# Side-chain changes in an antibody Fv against an archaeal ThiS family protein

The target is a ThiS family protein from Archaea: MEIKVHYDFTQQELTGEMDIVELLEGSKLKELLQLIDAKIVKAGEDKNIDTTYKTTLVSGQLNGCVVFINGAAPEKLLEQELHDGDNIEFVYGFCGG

The starting antibody Fv is: VH: EVQLVQSGAEVKKPGESLKISCKGSGYDIIYALIGWVRQMPGKGLEWMGIIALFLEMSRYSPSFQGQVTISADKSITTAYLQWSSLKASDTAMYYCARGGSRRDEGRGHWGQGTLVTVSS VL: DIVMTQTPLSSPVTLGQPASISCRSSQSLLGSSGTNNLYWLQQRPGQPPRLLIYEASNRFSGVPDRFSGSGAGTDFTLKISRVEAEDVGVYYCMQSSSKQTTFGGGTKVEIK

Predicted complex (target, then binder):
């Protein structure tokens, strides 16, 4: 399945604005985030940029990052199952509205 | 560029175990999905299953579920296809093929094939 | 399961003449992204398959422009504008969904 990922402004120097990620059917948000974080860390190492506040997970939990799936927060959090064509958006530093 | 290199041909007897490999190389290969395809002598292509290399997670075609094991070692970017007990009907050419890329080349790369012959 | 049906089973063609291969799926291959999840493969004698066309109509890198794909939904066509000796082989359509991949039965192209 293909997942569309829209990165937060603070991540984009490492990732660009958008990515298309292919995952196995039945993959969950946590598996997507593990893959994304591996890419972010690698890009940071290549550019000598600290990624502490650019990855999505720390110790298996969201790292101050808000995630929207098709415009809505995931009901099952990291266990939320993803589907083909889902749109994922990351927002860092979200101040309560 | 992207390359998928498979292990060499195998000649086996019924009841023996076997593990064949598909080593990927190239940019971003660790994020790829690697599929396994069977081609029996003189027959068409059959999808067996797929594995996400980075996650080491696999899915199987219903026809092959429980018949084979698909696994990976992400540290060497290698996928595996394994039988615990071979049958003569497992005689076939086995291909691995890349998927899981946003680039056009991610869906087009095939290994050279591994011929498995199982005879008494 | 999505069934892929190819016609013809065999396509003998005169060198330099066109060939046309049809593939029909039991379900629409139009994905949520608006692209058709339909691929064409070529398998020359004694060789592994290689990708020719992805997303129904896009040529893969290094594929000659005499190969073209068309169609949408459930009906797709591969055309070879002028068959060359190196085009002899079996052509497969393939769909690849997030759940599974299925292949058509193949079409053998040969020079008569």
């Amino acid at each position: 399945m293909e997942i569309k990922v829209h990165y937060d402004f603070t991540q984009q120097e490492l990732t660009g604005e958008m990515d298309i990620v292919e995952l196995l059917e039945g993959s969950k948000l946590k598996e997507l985030l593990q893959l994304i974080d591996a890419k972010i860390v690698k890009a940071g190492e290549d550019k000598n940029i600290d990624t502490t506040y650019k990855t999505t997970l720390v110790s298996g939990q969201l790292n101050g990052c808000v995630v929207f799936i098709n415009g809505a927060a995931p009901e099952k959090l990291l266990e939320q199952e993803l589907h083909d064509g889902d749109n994922i958006e990351f927002v860092y530093g979200f101040c309560g509205g | 560029e992207v390359q998928l290199v498979q292990s060499g041909a195998e000649v086996k007897k019924p009841g023996e175990s076997l593990k064949i490999s598909c080593k990927g190389s190239g940019y971003d290969i660790i994020y790829a999905l690697i599929g396994w395809v069977r081609q029996m002598p003189g027959k068409g292509l059959e999808w067996m299953g797929i594995i996400a290399l980075f996650l080491e997670m696999s899915r199987y075609s219903p026809s092959f579920q429980g018949q084979v094991t698909i696994s990976a070692d992400k540290s060497i970017t290698t996928a595996y296809l394994q039988w615990s007990s071979l049958k003569a009907s497992d005689t076939a050419m086995y291909y691995c093929a890349r998927g899981g890329s946003r680039r056009d080349e991610g869906r087009g790369h095939w290994g050279q094939g591994t011929l498995v012959t199982v005879s008494s | 399961d999505i069934v892929m049906t190819q016609t013809p089973l065999s396509s003998p063609v005169t060198l330099g003449q066109p060939a046309s291969i049809s593939c029909r799926s039991s379900q629409s291959l139009l994905g949520s992204s608006g692209t058709n999840n339909l691929y064409w493969l070529q398998q020359r004698p004694g060789q592994p398959p290689r990708l020719l066309i992805y997303e129904a109509s896009n040529r893969f890198s290094g594929v000659p422009d005499r190969f073209s794909g068309s169609g949408a939904g459930t009906d797709f066509t591969l055309k070879i504008s002028r068959v060359e000796a190196e085009d002899v082989g079996v052509y497969y359509c393939m769909q690849s969904s997030s759940k599974q991949t299925t292949f058509g039965g193949g079409t053998k192209v040969e020079i008569k």

The site combines a helical face of the target (E31, Q34, L35, A38, K39) with neighbouring strand and loop residues (M1, E22, L24, E25). At the start, the heavy chain covers the helix and surrounds target L24, while light CDR-L3 meets target M1 and E25.

Antibody residues are marked heavy or light, and numbering runs sequentially along each chain instead of following an antibody scheme. All structures and shifts in binding here come from computation, not from experiment. Each mutant is built on and compared with the working design, meaning the best one so far.

## 1. Light S33F

Predicted binding is stronger with light S33F. The serine in CDR-L1 has no consistent partner, whereas the phenylalanine lies against target E2, I3, K4, I20 and G85. The ring probably helps by burying I20 and the nonpolar parts of its charged neighbours. Elsewhere, heavy Y27 reaches target K42, light S98 reaches target D84, and heavy Y31 leaves target L35. This becomes the working design.

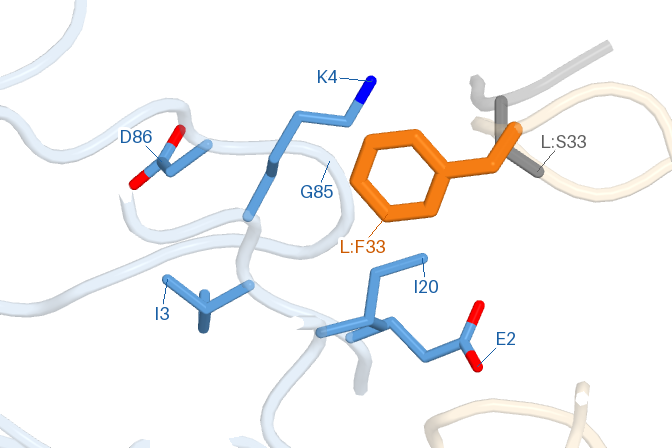
Light S33F, with the old side chain in gray, the new one in orange, and target E2, I3, K4, I20, G85 and D86 in blue. These views use one predicted model apiece and draw its polar contacts as dashes; some don't hold up in repeat predictions, and the text doesn't count them.

## 2. Heavy S101H and light F33Y

Heavy S101H combined with light F33Y ranks worse. The heavy serine only grazes target E22, while the histidine rests on target I20 and hydrogen bonds to its backbone. The light tyrosine hydrogen bonds to the backbone of target E2 and K4 but gives up the phenylalanine's contact with I3 and I20. New hydrogen bonds may not repay lost nonpolar contact, though either change could be responsible. Neither is kept.

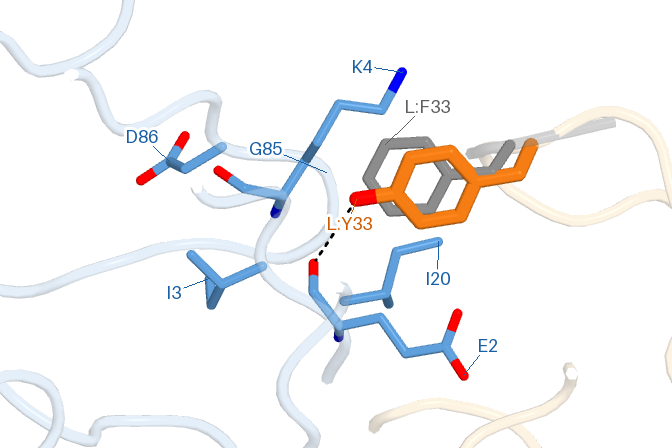
Light F33Y beside target E2, I3, K4, I20 and G85.

## 3. Heavy M57W

Heavy M57W is predicted to impair binding severely. The methionine in CDR-H2 lies along target E31, but with tryptophan the complex cannot be modelled reliably, so there are no new contacts to read. A rigid double ring may not fit where a flexible chain does. Methionine stays.

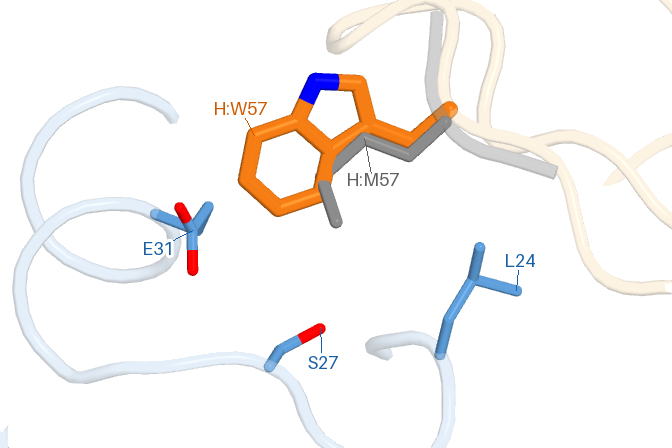
Heavy M57W, laid onto the earlier design's pose, with target L24, S27 and E31.

## 4. Heavy I50F and light F33W

With heavy I50F and light F33W, predicted binding is far weaker. Beforehand, heavy I50 brushes target L24 and light F33 covers the patch around target I3 and I20. The mutant has no trustworthy placement on the target. Both side chains grow, so crowding is plausible at either site, and the pair is dropped.

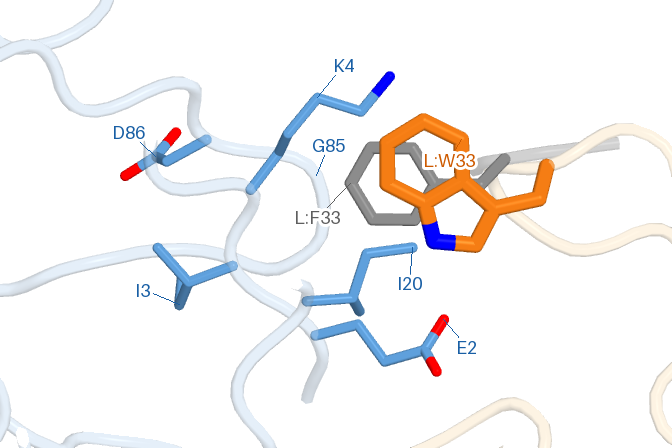
Light F33W, superimposed on the earlier design's pose, near target E2, I3, K4, I20 and G85.

## 5. Heavy Y31H

The single change heavy Y31H ranks far worse. The tyrosine in CDR-H1 sits against A38 and K39 of the target helix, and the histidine version gives no dependable model. The smaller, more polar ring is probably a poor match for a surface made of alanine and the hydrocarbon stem of lysine. The working design stands.

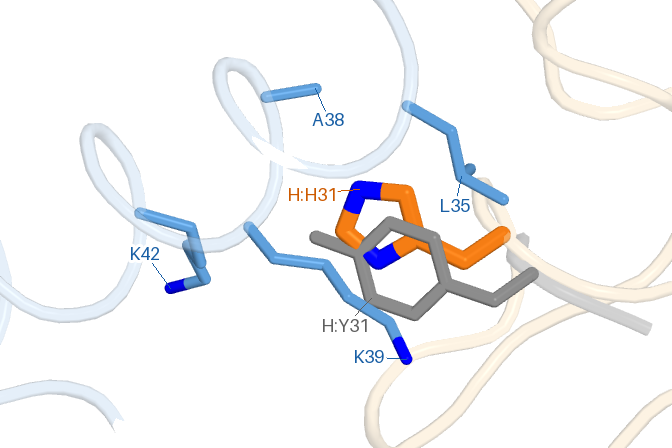
Heavy Y31H facing target L35, A38, K39 and K42.

## 6. Heavy Y27T and heavy A52Y

Predicted binding is sharply reduced by heavy Y27T with heavy A52Y. In the working design, heavy Y27 leans on target K42 and hydrogen bonds to D46, while heavy A52 meets target L24. The mutant's binding mode is uncertain. Tyrosine may be too large for the alanine's place beside L24, but that cannot be separated from the loss of heavy Y27. Both changes are discarded.

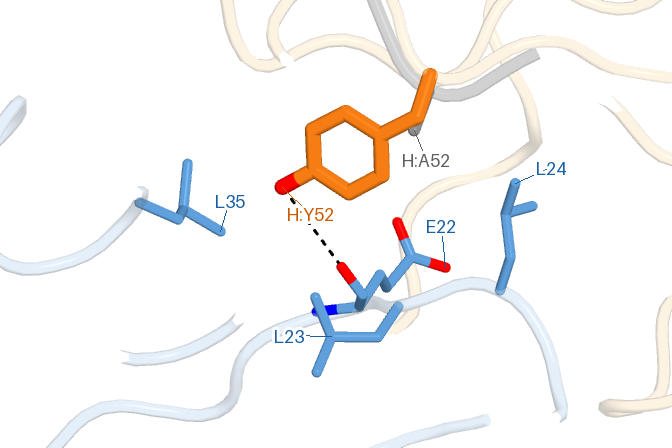
Heavy A52Y with target E22, L23, L24 and L35.

## 7. Heavy Y31F and light S98P

Together, heavy Y31F and light S98P are predicted to improve binding. Without its hydroxyl, the heavy ring keeps target A38 and K39 and extends to L35 and K42. The proline in CDR-L3 retains the serine's contact with target M1 and D84 but loses its hydrogen bond to E25. Heavy S101 also gains a backbone hydrogen bond to target E22. Fuller nonpolar coverage of the helix or a stiffer light loop could explain the gain. Both changes are carried forward.

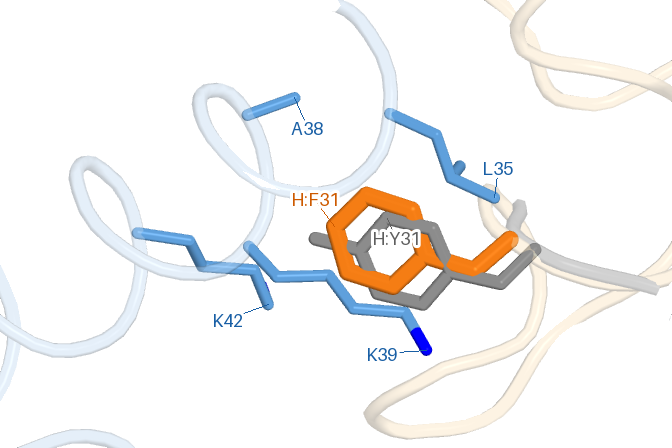
Heavy Y31F against target L35, A38, K39 and K42.

## 8. Heavy L55V and light S32N

The mutant carrying heavy L55V and light S32N has weaker predicted binding. Valine touches target E31, as leucine does. Asparagine preserves the serine's hydrogen bond to target D84, and also bonds to that residue's backbone and contacts G85. These contacts do not explain the decline. Neither change is adopted.

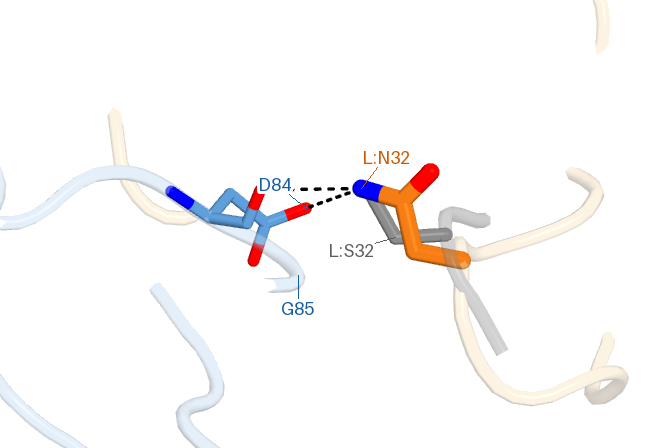
Light S32N next to target D84 and G85.

## 9. Light P98D

Light P98D reduces predicted binding. Aspartate meets target M1 and D84 just as proline does, but it puts a negative charge close to D84, making repulsion a likely cause. Heavy R107 also loses its salt bridge to target E22, and heavy Y27 no longer rests against target D46. Proline is retained.

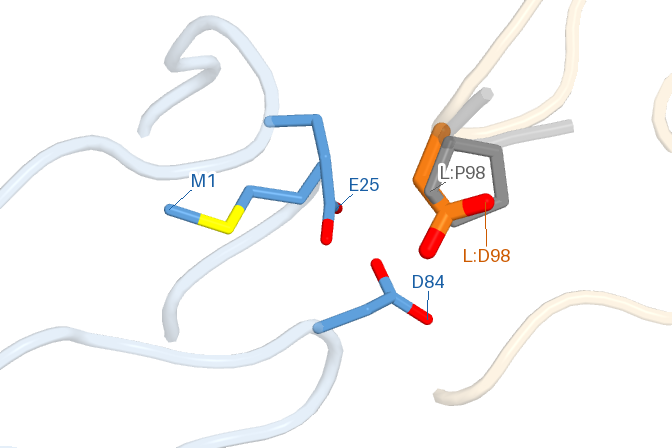
Light P98D among target M1, E25 and D84.

## 10. Heavy G99K and light N37R

Predicted binding is improved by heavy G99K plus light N37R. In CDR-H3, the glycine skims target E22, and the lysine makes only glancing contact with M1 and E22. In CDR-L1, an asparagine with no regular partner becomes an arginine that forms salt bridges with target E2 and D84. Meanwhile, target E22 loses its hydrogen bond from heavy S101 and its salt bridge with heavy R107. Positive charge near an acidic patch plausibly outweighs these losses, although neither change is tested alone. Both enter the working design.

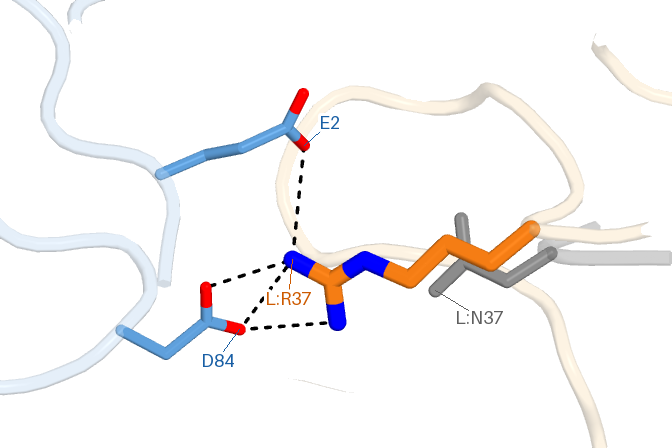
Light N37R with target E2 and D84.

## 11. Heavy L55G and light P98M

Pairing heavy L55G with light P98M makes predicted binding much weaker. Glycine gives up the leucine's contact with target E31, and heavy M57 comes away from E31 too. Methionine keeps the proline's contact with target D84 but trades M1 for E25. Uncovering E31 may be costly, and adding glycine or removing proline could loosen either loop. The pair is set aside.

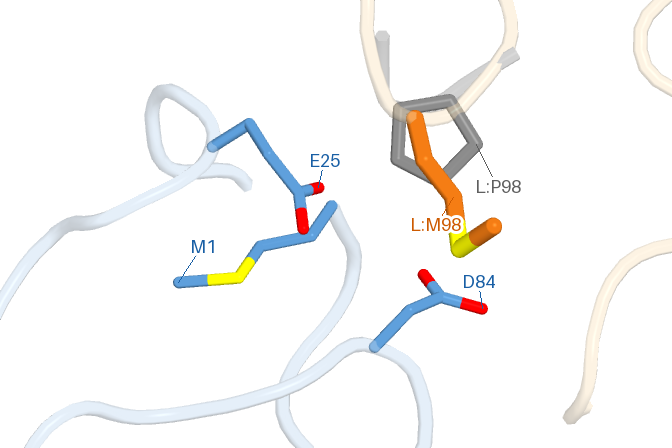
Light P98M near target M1, E25 and D84.

## 12. Heavy Y27L

Heavy Y27L leaves predicted binding about unchanged. The tyrosine contacts target K42 and D46 and hydrogen bonds to the latter, whereas leucine hardly reaches K42. Neighbouring heavy D28 gains a salt bridge with target K42, which may compensate. With no clear advantage for leucine, the working design keeps tyrosine.

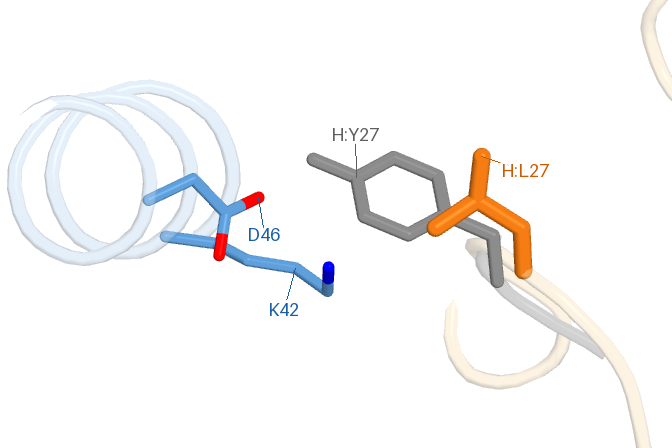
Heavy Y27L beside target K42 and D46.

## 13. Light F33D and light P98G

Light F33D with light P98G is predicted to impair binding. Aspartate loses the ring's whole footprint and brings a like charge near target E2, while glycine loses the proline's hold on target M1 and D84. Heavy R102 gains a backbone hydrogen bond to target E2, but heavy F54 leaves target Q34 and light K99 leaves target E25. Lost packing and repulsion may both contribute. Neither change is kept.

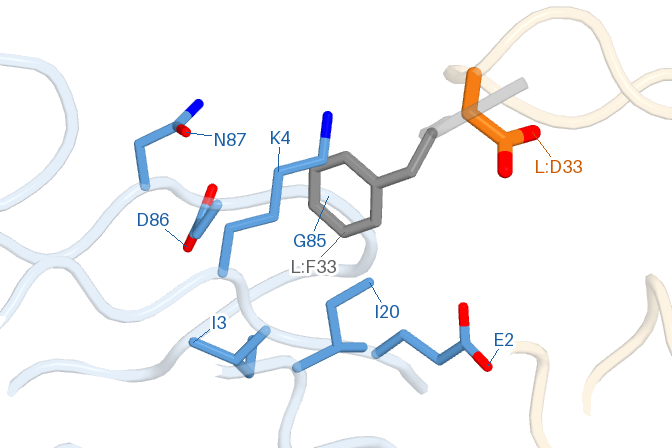
Light F33D with target E2, I3, K4, I20 and G85 to N87.

## 14. Heavy F31W and light F33M

The combination of heavy F31W and light F33M ranks about the same. Tryptophan covers target L35, A38, K39 and K42, like the phenylalanine before it. Methionine holds target E2, K4 and I20 but not I3 or G85, and heavy F54 slips off target Q34. Both positions seem to accept another large hydrophobic residue, though a gain at one could mask a loss at the other. The phenylalanines stay.

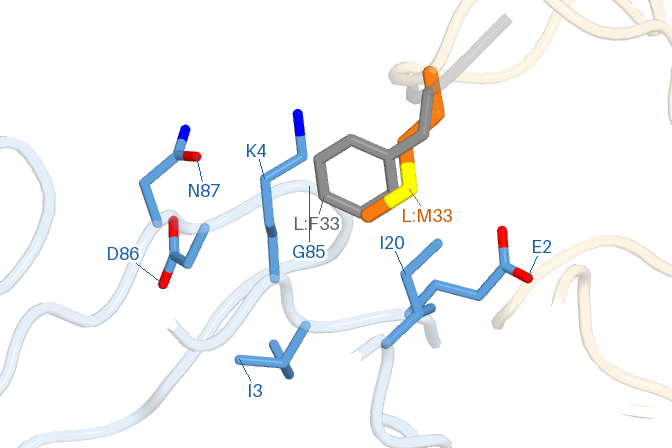
Light F33M over target E2, I3, K4, I20 and G85 to N87.

## 15. Heavy F31I

Predicted binding is weaker after heavy F31I. Isoleucine keeps target L35 and K39 but misses A38 and K42, suggesting that a short, branched chain cannot span the helix as a broad ring does. Heavy Y27 also loses target K42 and its hydrogen bond to D46, and light E55 comes close to the like charge of target E2, although heavy L55 gains target Q34. The change is dropped.

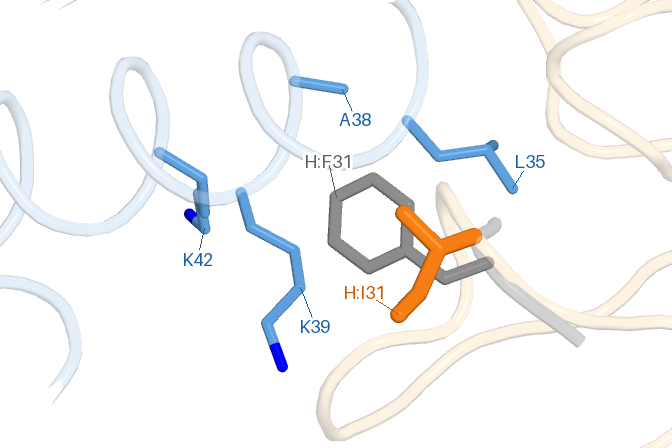
Heavy F31I opposite target L35, A38, K39 and K42.

## 16. Heavy M57N and light R37K

Heavy M57N and light R37K together make little difference to predicted binding. Asparagine exchanges the methionine's contact with target E31 for faint ones with L24, S27 and E31. Lysine keeps the arginine's salt bridge to target E2 but not to D84, so retaining a positive charge may be enough here. The working design is unaltered.

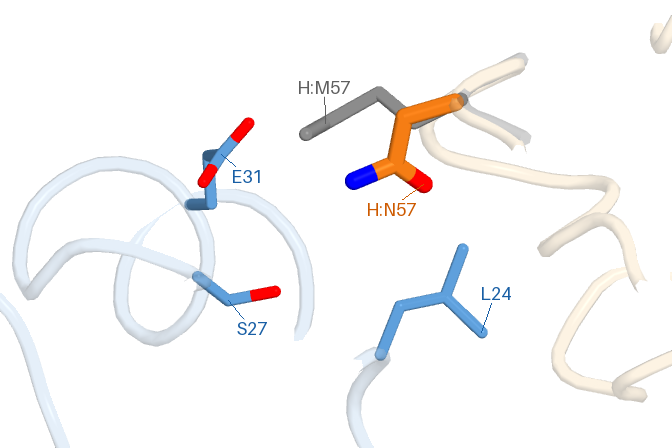
Heavy M57N near target L24, S27 and E31.

## 17. Heavy R59Y and light R37W

With heavy R59Y and light R37W, the mutant ranks worse. The heavy arginine lies on target L24 and hydrogen bonds to the E25 backbone, whereas tyrosine simply rests against E25. The light tryptophan touches target D84 but cannot form the salt bridges with E2 and D84. Removing positive charge from this acidic surface is a likely cause, with each change's share unknown. Both arginines stay.

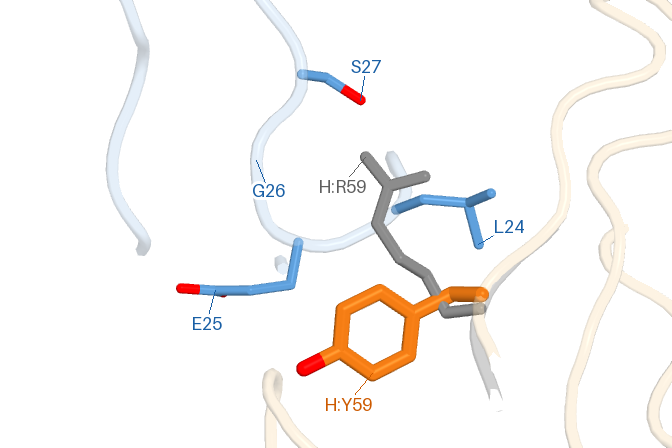
Heavy R59Y alongside target L24, E25, G26 and S27.

## The best design and what the predictions favor

The best design overall is mutant 10: VH: EVQLVQSGAEVKKPGESLKISCKGSGYDIIFALIGWVRQMPGKGLEWMGIIALFLEMSRYSPSFQGQVTISADKSITTAYLQWSSLKASDTAMYYCARKGSRRDEGRGHWGQGTLVTVSS VL: DIVMTQTPLSSPVTLGQPASISCRSSQSLLGSFGTNRLYWLQQRPGQPPRLLIYEASNRFSGVPDRFSGSGAGTDFTLKISRVEAEDVGVYYCMQSSPKQTTFGGGTKVEIK

It carries heavy Y31F and G99K with light S33F, N37R and S98P, and its predicted binding is far stronger than that of the starting Fv.

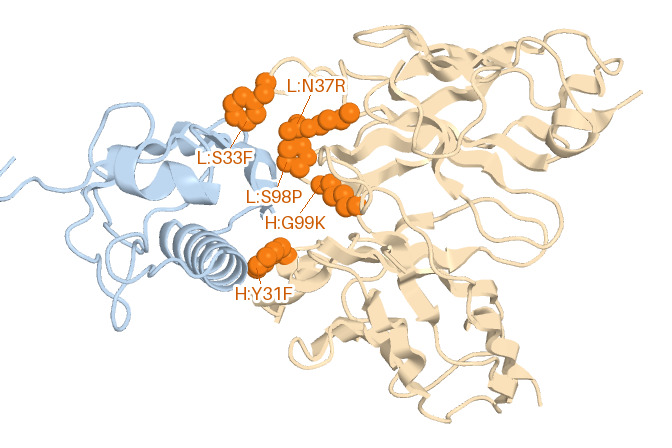
The whole final complex, with the target in pale blue, the binder in pale orange, and side chains that differ from the start as orange spheres.

The predictions favor broad hydrophobic side chains in two places. Heavy 31 suits phenylalanine, or perhaps tryptophan, across target L35, A38, K39 and K42, while histidine and isoleucine fall short. Light 33 suits phenylalanine over the patch around target I3 and I20, with methionine a possible substitute.

Near target E2 and D84, the favored arrangement is arginine or lysine at light 37, a hydrogen-bonding serine at light 32, and proline at light 98. Around target L24, the best model retains heavy L33, I50, A52 and R59, with heavy F54 and L55 against the helix. Support for these is less direct, coming mostly from paired changes or from contacts alone. Heavy 27 tolerates leucine, and heavy 57 appears to tolerate asparagine.

The predictions argue against acidic residues facing target E2 or D84 and against tryptophan at heavy 57. More tentatively, they disfavor aromatic bulk at heavy 50 and 52, glycine in place of a contacting side chain, and trading nonpolar coverage for extra hydrogen bonds.